# Mutating an antibody Fv against a tail fiber assembly protein

The target was the tail fiber assembly protein of the Citrobacter freundii complex.

Target sequence: MPAWIDKPPITHAEEVIKANNEKHGRIVEAVNLMNNNQWVGKAILGRLDVNEMKMYNVWLDYLEKLEAVDPSTASNIIFPDKPC

Starting Fv, numbered sequentially along each chain: VH: QVQLQQWGAGLLKPSETLSLTCAVYGGSISGYLWSWIRQPPGKGLEWIGEIMPNGSTLYNPSLKSRVTMSVDTSKNQFSLKVSSVTAADTAVYFCARADLTVRFFDVWGKGTTVTVSS VL: QSVLTQPPSASGTPGQRVSISCSGSSSKVLFFHVWWYQQLPGTAPKLLIFGNDKRPSGVPDRFSGSKSGTSASLAISGLRSEDEADYYCAAFLLRRIVTVFGTGTKVTVL

This is the structural model for those sequences.
């Protein structure tokens, strides 16, 4: 017999897993964007133009902030804003 | 089967210019990055810089003001100069090849010992 | 001054597993890939691992690598006396646009 069950609250462990998944997903997205633009290869060859160099550093700032996020403090994590 | 052979003066006085050359055998210099790495006695590896066959360079910022690298594609060689040497420049110097795409050092020279004396 | 820190030494007996860490000094040390080099006494370094976890031809499968964030690890399983050497990680630092080597680890087989 089915019972009316309130949605159980998310546990701390589930919040940590969710935060880890979001952190990983944001890192993968940023890495893929940088790879698709071939910015690392262009940086080595000195072929980043002014706009590309600006975006390269903006996305590195984002990655740096993402790496500093500690998912174990999950309940009030604020992820950095994605660059436009 | 690619091999690197390196040479240059092994004993220098302070303020002189270190000059080393690396020749590439069994392969072309084109399509790769070419690097110099040094190792002071009893210490770890230090990347000095790299050069592409088109002459583009990247240098370790701690050495950039004193380092010049060059490439001679007609001789299949690349070279390192370090100006104004001091005792801190005493090290074994290695040349190395890096794949342009994967970017690891897969072929190394045997090393040249450089000593800066008084 | 290396921004990639390794333990100065590691040791084990034959057959044991030894792991060597390679850690960026902060979350600001960004790199996508790590390489590992083995240096036997009196010789040039030899490529051991590239692309975080790939072995070139001729490197035994008892050598393995991994990377997570700004940290990487080399593991040697089935330790042998011939594995006694210095081990260096290396990476291309995305911010500074330079290659760096780790501080180096001397592995001793007891």
């Amino acid at each position: 017999m089915p019972a009316w069950i309130d949605k159980p609250p998310i546990t701390h462990a589930e919040e940590v897993i969710k935060a880890n998944n979001e952190k990983h997903g944001r890192i993968v997205e940023a890495v893929n964007l940088m790879n698709n633009n071939q910015w690392v290869g262009k940086a080595i060859l000195g072929r980043l133009d002014v706009n590309e160099m600006k975006m390269y550093n903006v996305w590195l700032d984002y990655l740096e902030k993402l790496e500093a996020v500690d998912p174990s403090t999950a309940s009030n994590i604020i992820f950095p804003d994605k660059p436009c | 089967q690619v091999q690197l052979q390196q040479w240059g003066a092994g004993l220098l006085k302070p303020s002189e210019t270190l000059s080393l050359t690396c020749a590439v055998y069994g392969g072309s210099i084109s399509g790769y990055l070419w690097s110099w790495i040094r190792q002071p006695p009893g210490k770890g590896l230090e990347w000095i810089g790299e050069i592409m066959p088109n002459g583009s360079t990247l240098y370790n910022p701690s050495l950039k003001s004193r380092v010049t690298m060059s490439v001679d594609t007609s001789k299949n060689q690349f070279s390192l100069k370090v100006s104004s040497v001091t005792a801190a420049d005493t090290a074994v110097y290695f040349c190395a090849r890096a794949d342009l795409t994967v970017r690891f050092f897969d072929v190394w020279g045997k090393g040249t010992t450089v000593t800066v004396s008084s | 001054q290396s921004v990639l820190t390794q333990p100065p030494s590691a040791s084990g007996t034959p057959g044991q597993r030894v792991s060597i860490s390679c850690s960026g000094s902060s979350s600001k040390v960004l790199f996508f890939h790590v390489w590992w080099y083995q240096q036997l006494p009196g010789t040039a370094p030899k490529l051991l691992i590239f692309g975080n976890d790939k072995r070139p031809s001729g490197v035994p499968d008892r050598f393995s690598g991994s990377k997570s964030g700004t940290s990487a690890s080399l593991a040697i399983s089935g330790l042998r006396s011939e594995d006694e050497a210095d081990y260096y990680c290396a990476a291309f630092l995305l911010r500074r646009i330079v290659t760096v080597f780790g501080t180096g680890t001397k592995v001793t087989v007891l």

All structures and outcomes described here were predicted by computer, and none was measured in a laboratory.

## Step 1: light I97Y

Replacing light Ile97 in CDR-L3 with tyrosine was computed to be unfavorable. In the starting design, the isoleucine rested against Ala43 in a target helix, whereas the tyrosine variant could not be placed reliably on the target. A large aromatic ring may have fitted poorly where a compact aliphatic group had sat. The starting design remained the parent, the best design so far and the basis for the next mutation.

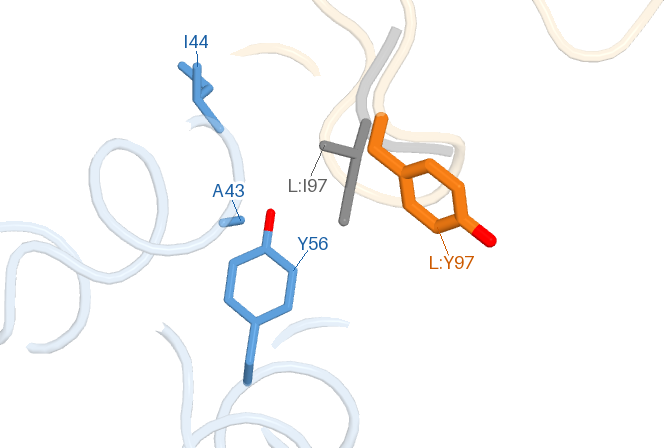
Light I97Y laid onto the parent's pose, with the old side chain in gray, the new one in orange, and target Ala43, Ile44 and Tyr56 in blue. Dashes in these pictures mark polar contacts in a single prediction; the text follows the consensus of the predictions, so the two can differ.

## Step 2: light I97Q

With glutamine in place of light Ile97, computed binding went down, and the mutation was dropped. The contact with target Ala43 again gave way to an uncertain binding arrangement. Glutamine is slimmer than tyrosine, so bulk alone was an unlikely explanation. Both replacements carry polar groups and lack isoleucine's beta branch, suggesting a preference for a compact, nonpolar shape.

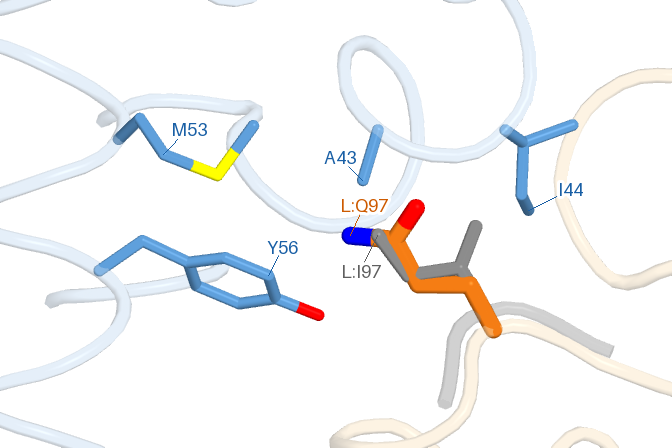
Light I97Q with target Ala43, Ile44, Met53 and Tyr56.

## Step 3: light F32P

The light F32P variant, altered in CDR-L1, was predicted to bind more weakly than the parent. The phenylalanine had covered a hydrophobic patch formed by target Val31, Met34 and Val40; with proline, no dependable pose emerged. Proline both removes the aromatic ring and restricts the backbone, and either effect could have been responsible. Phenylalanine was retained.

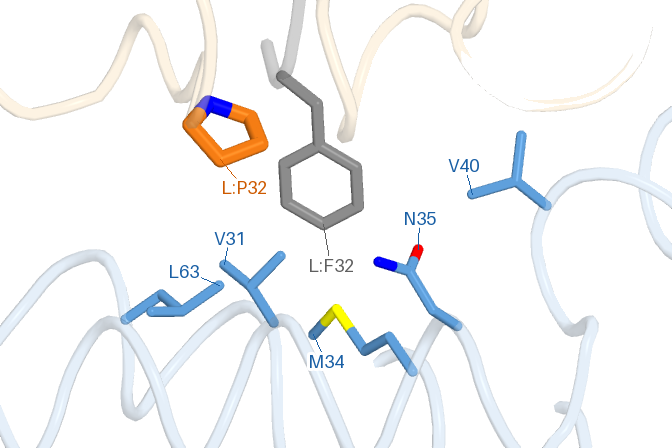
Light F32P with target Val31, Met34, Asn35, Val40 and Leu63.

## Step 4: heavy L100Y

Changing heavy Leu100 in CDR-H3 to tyrosine was expected to enhance affinity. The leucine had made no consistent contact with the target, but the tyrosine packed against target Leu45. Elsewhere, light Ile97 gained a contact with target Tyr56. The longer aromatic side chain probably reached nonpolar surface that leucine had left uncovered. This variant became the parent.

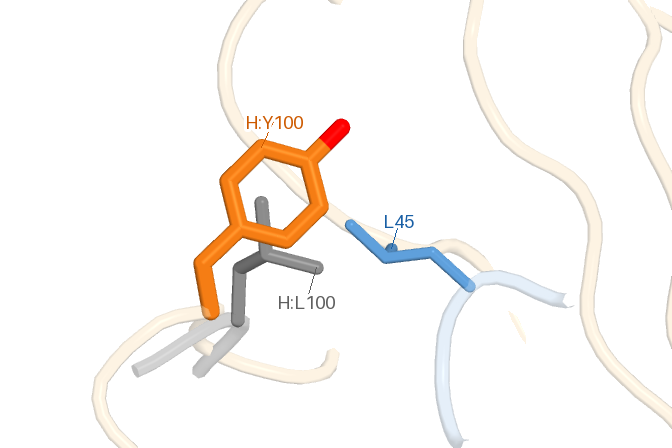
Heavy L100Y with target Leu45.

## Step 5: heavy Y100A

Cutting heavy Tyr100 back to alanine made computed binding go down. Alanine did not keep the contact with target Leu45, and light Ile97 lost its packing against target Tyr56. The gains of the previous step thus disappeared with the ring, supporting the inference that this position needed reach. Tyrosine stayed in the parent.

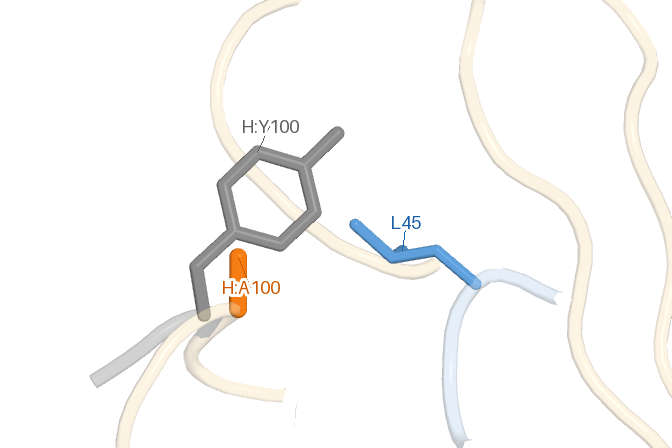
Heavy Y100A with target Leu45.

## Step 6: light R95H

Histidine in place of light Arg95, in CDR-L3, was expected to reduce affinity greatly. In the parent, the arginine hydrogen-bonded to target Asn57, lay against Leu60 and formed salt bridges with Asp61 and Glu64. The variant had no well-defined pose and was set aside. Histidine is shorter and mostly uncharged at neutral pH, so it was probably a poor partner for this acidic stretch of helix.

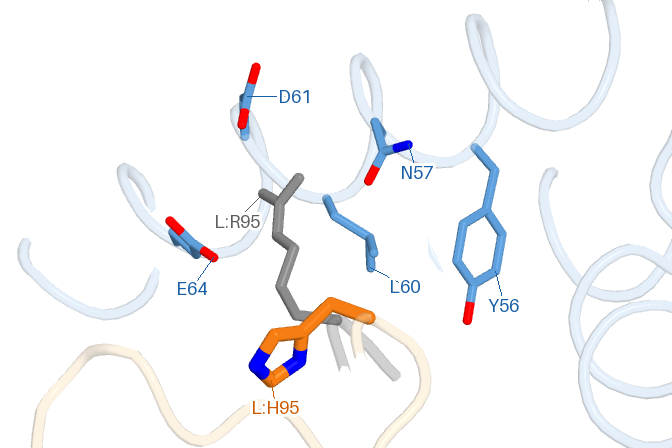
Light R95H laid onto the parent's pose, with target Tyr56, Asn57, Leu60, Asp61 and Glu64.

## Step 7: light L30V

The light L30V mutation in CDR-L1 was computed to be strongly unfavorable and was not kept. Leucine had nestled against target Leu60, Leu63 and Glu64, while the valine variant's position on the target was uncertain. Valine is also hydrophobic, but it is shorter and branches closer to the backbone, which may have prevented it from filling the same space.

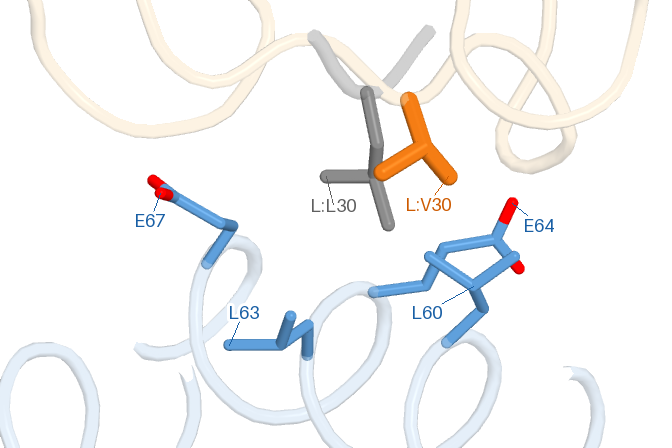
Light L30V with target Leu60, Leu63, Glu64 and Glu67.

## Step 8: heavy M52Q

With heavy Met52 in CDR-H2 changed to glutamine, the Fv was predicted to bind more tightly. Methionine had simply packed against target Leu45. Glutamine preserved that packing and added a hydrogen bond to the backbone of the same residue. An amide on a side chain of similar length apparently offered enough to outweigh the loss of contact between light Ile97 and target Tyr56. The mutation was carried forward.

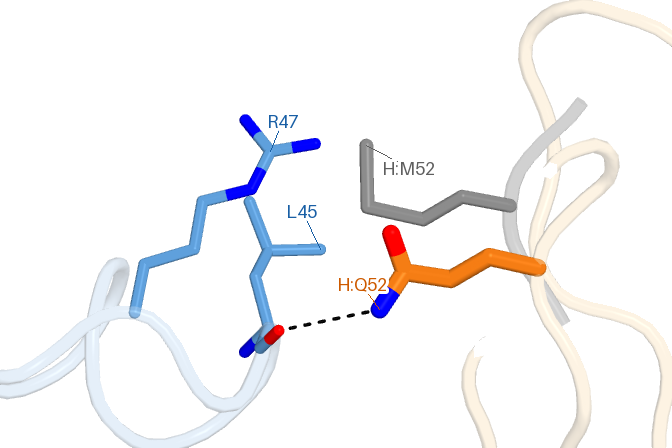
Heavy M52Q with target Leu45 and Arg47.

## Step 9: heavy Y32N

Computed binding went up when heavy Tyr32 in CDR-H1 became asparagine. Neither residue engaged the target consistently, so the contacts did not explain the gain. An indirect effect on the neighboring loops was possible but unproven. Heavy Asn32 joined Gln52 and Tyr100 in the parent.

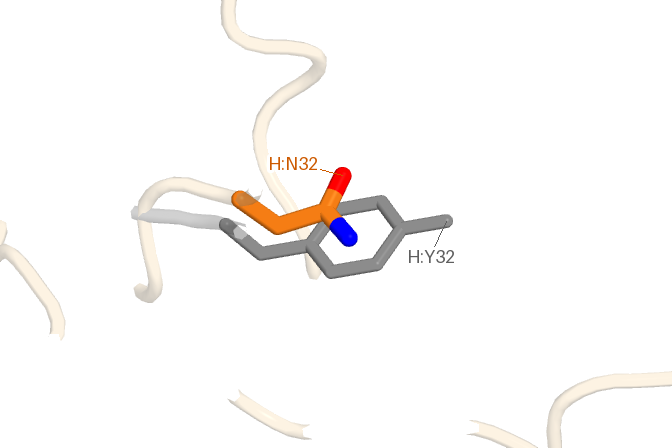
Heavy Y32N, with no target residue near enough to be drawn.

## Step 10: heavy T101E

Substituting glutamate for heavy Thr101 in CDR-H3 left computed binding essentially unchanged. Neither side chain made a lasting contact with the target, so the added negative charge had no evident partner there. Light Phe92 picked up a contact with target Ala43, without a clear overall benefit. The parent kept its threonine.

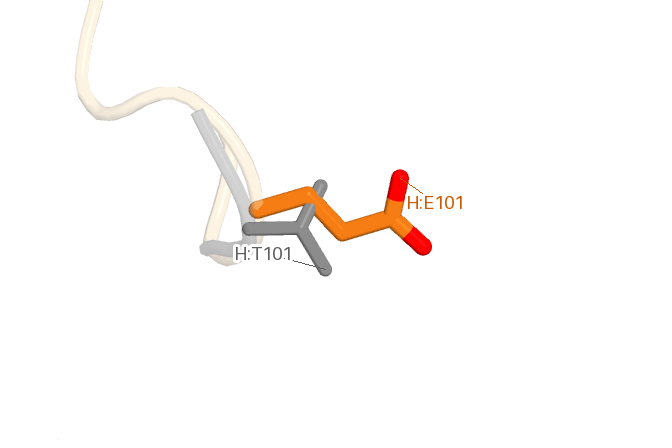
Heavy T101E, with no target residue close enough to appear.

## Step 11: light R95F

The light R95F variant was predicted to bind far more weakly and was discarded. The parent's arginine hydrogen-bonded to both the side chain and backbone of target Asn57, packed against Leu60 and paired with Asp61 and Glu64. Phenylalanine yielded no trustworthy model of the complex. Its ring can supply neither the charge nor those hydrogen bonds, suggesting that hydrophobic bulk alone was insufficient here.

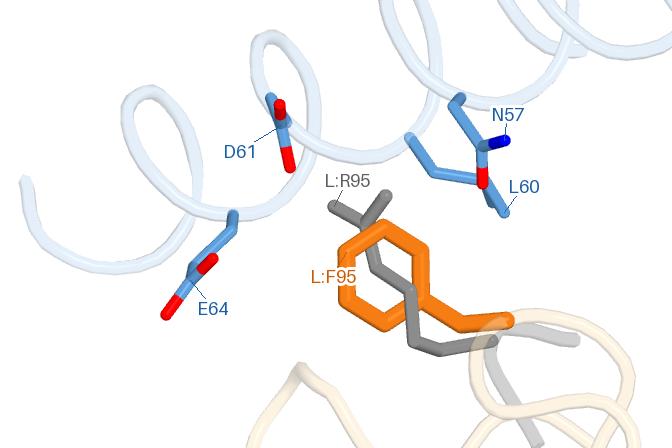
Light R95F with target Asn57, Leu60, Asp61 and Glu64.

## Step 12: light K28N

Exchanging light Lys28 in CDR-L1 for asparagine sent computed binding sharply down. Lysine had lain against target Glu64, which asparagine only grazed. Light Ser27 also lost its contacts with target Glu67 and Ala68, and heavy Gln52 no longer packed against target Leu45. Lysine's length, and perhaps its positive charge near an acidic surface, may have helped seat the Fv, although no salt bridge was modelled for it. The parent was unchanged.

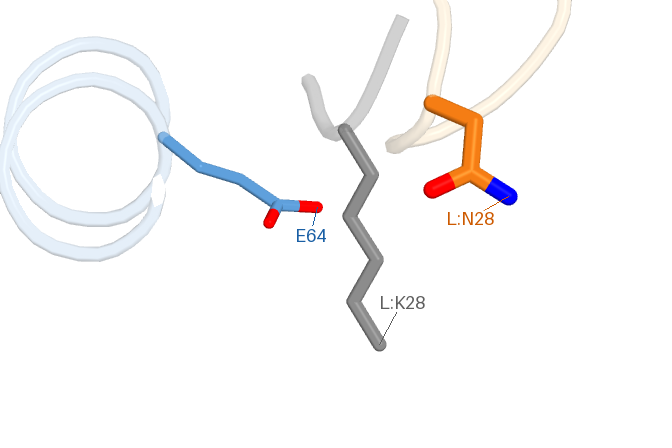
Light K28N with target Glu64.

## Step 13: heavy Q52N

Shortening heavy Gln52 to asparagine was computed to be highly unfavorable. Packing and backbone hydrogen bonding at target Leu45 dwindled to a marginal touch. In addition, light Phe32 lost contact with target Leu63, and light Arg95 lost its hydrogen bond to the backbone of target Asn57. The series suggested that methionine had the reach, asparagine had the amide, and glutamine had both. Glutamine was kept.

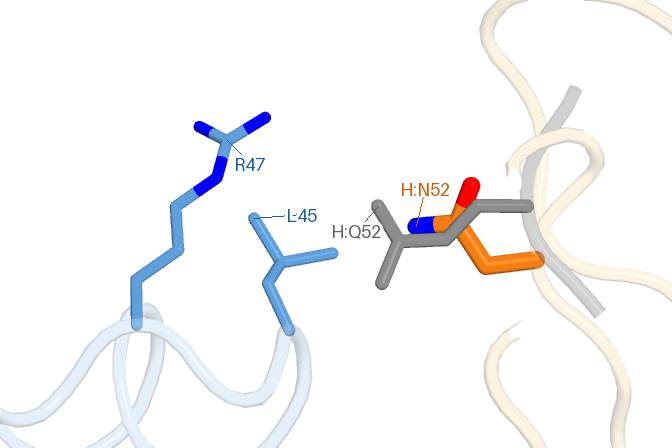
Heavy Q52N with target Leu45 and Arg47.

## Step 14: light L30H

Replacing light Leu30 with histidine was expected to reduce affinity by a wide margin. Leucine's packing against target Leu60, Leu63 and Glu64 gave way to a poorly determined complex. A flat, polar imidazole ring was probably a poor match for the target's leucines, even though it is no smaller than the group it replaced. The mutation was not adopted.

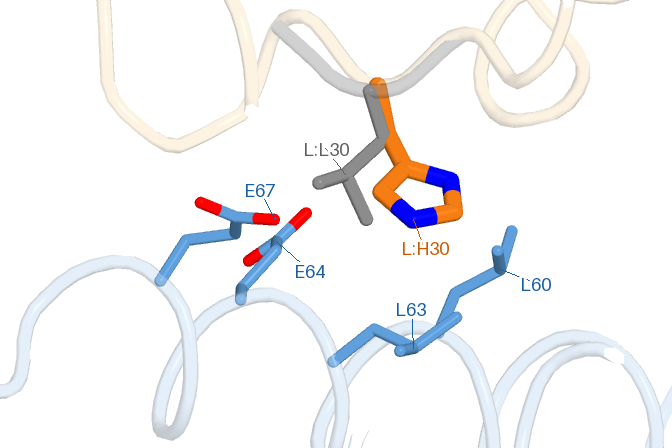
Light L30H laid onto the parent's pose, with target Leu60, Leu63, Glu64 and Glu67.

## Step 15: heavy F104L

The heavy F104L mutation in CDR-H3 was computed to be favorable. Neither phenylalanine nor leucine held a contact with the target, but other heavy-chain contacts shifted. Heavy Leu33 began to pack against target Leu45, heavy Tyr100 switched from target Leu45 to Ile44, and heavy Arg103 lost its contact with that isoleucine. The smaller side chain may have let the loops settle differently over this hydrophobic patch. The variant became the parent.

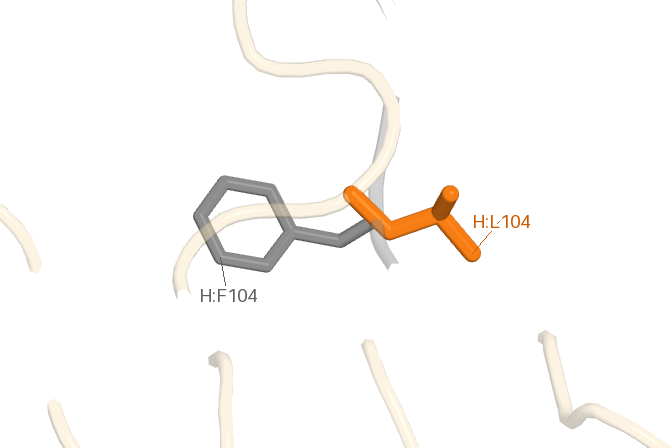
Heavy F104L, with no target residue within drawing distance.

## Step 16: light L30A

Computed binding went down steeply when light Leu30 was trimmed to alanine, so leucine was retained. The variant could not be positioned with any certainty, and a methyl group was unlikely to replace the packing against target Leu60, Leu63 and Glu64. Together with valine and histidine, alanine pointed to a need for both reach and aliphatic character.

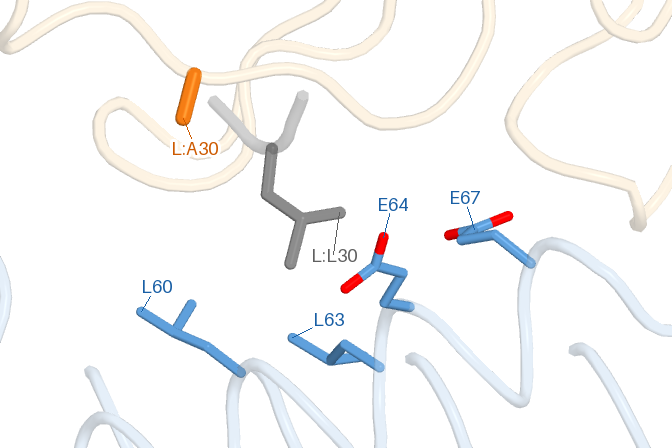
Light L30A with target Leu60, Leu63, Glu64 and Glu67.

## Step 17: light R95S

With serine replacing light Arg95, the Fv was predicted to bind much more weakly. Arginine had engaged target Asn57, Leu60, Asp61 and Glu64, whereas the serine variant found no reliable orientation. Serine can form hydrogen bonds but, like histidine and phenylalanine, lacks the long, positively charged side chain that this site appeared to favor. The parent stood.

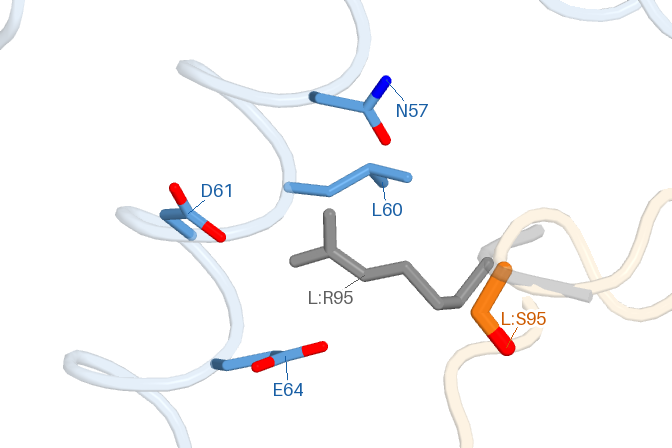
Light R95S laid onto the parent's pose, with target Asn57, Leu60, Asp61 and Glu64.

## The final design: heavy Y32N + M52Q + L100Y + F104L

The best design overall was the variant from step 15, which was predicted to bind far more tightly than the starting Fv and had a confidently modelled interface. It carried heavy Y32N + M52Q + L100Y + F104L with the starting light chain.

Final sequence: VH: QVQLQQWGAGLLKPSETLSLTCAVYGGSISGNLWSWIRQPPGKGLEWIGEIQPNGSTLYNPSLKSRVTMSVDTSKNQFSLKVSSVTAADTAVYFCARADYTVRLFDVWGKGTTVTVSS VL: QSVLTQPPSASGTPGQRVSISCSGSSSKVLFFHVWWYQQLPGTAPKLLIFGNDKRPSGVPDRFSGSKSGTSASLAISGLRSEDEADYYCAAFLLRRIVTVFGTGTKVTVL

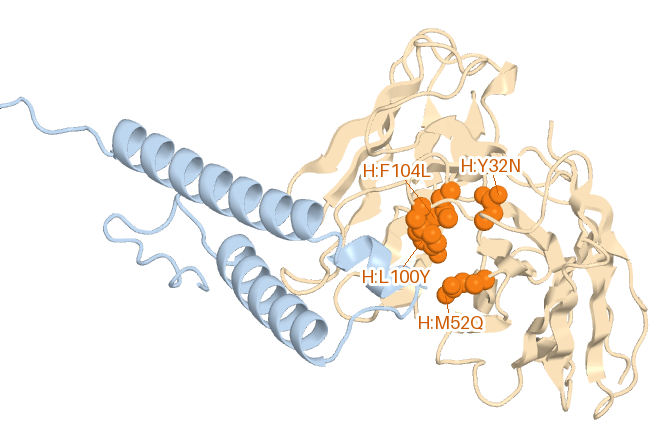
The whole final complex, with the target in pale blue, the Fv in pale orange and the side chains that differ from the start as orange spheres.

## What the target wanted from a binder

The predictions favored a light chain that matched the mixed hydrophobic and acidic surface of the target's helices. Light position 95 called for a long, cationic side chain, with arginine reaching target Asn57, Leu60, Asp61 and Glu64. Light position 30 suited leucine against target Leu60, Leu63 and Glu64, and light position 28 suited lysine alongside that glutamate. Every replacement tried at these positions carried a large predicted cost.

Nonpolar packing surrounded this core. Aromatic light Phe32, on target Val31, Val40 and Leu63, was preferred to proline, and compact light Ile97, on target Ala43 and Tyr56, was preferred to tyrosine or glutamine. Light Ser27, Phe92 and Leu94 also contacted the target, but their preferences were not tested.

On the heavy chain, the predictions favored covering target Ile44 and Leu45. Heavy position 100 did best with tyrosine's large ring, and heavy position 52 with an amide long enough to reach the backbone of target Leu45. Heavy Asn32 and Leu104 were favored despite lacking consistent target contacts, presumably through indirect effects.

The changes to avoid, according to these predictions, were shortening side chains that already reached the target, removing positive charge beside its acidic helix, and putting polar groups or proline at the light chain's hydrophobic contacts. Even mutations as conservative as light L30V and heavy Q52N were expected to reduce affinity greatly.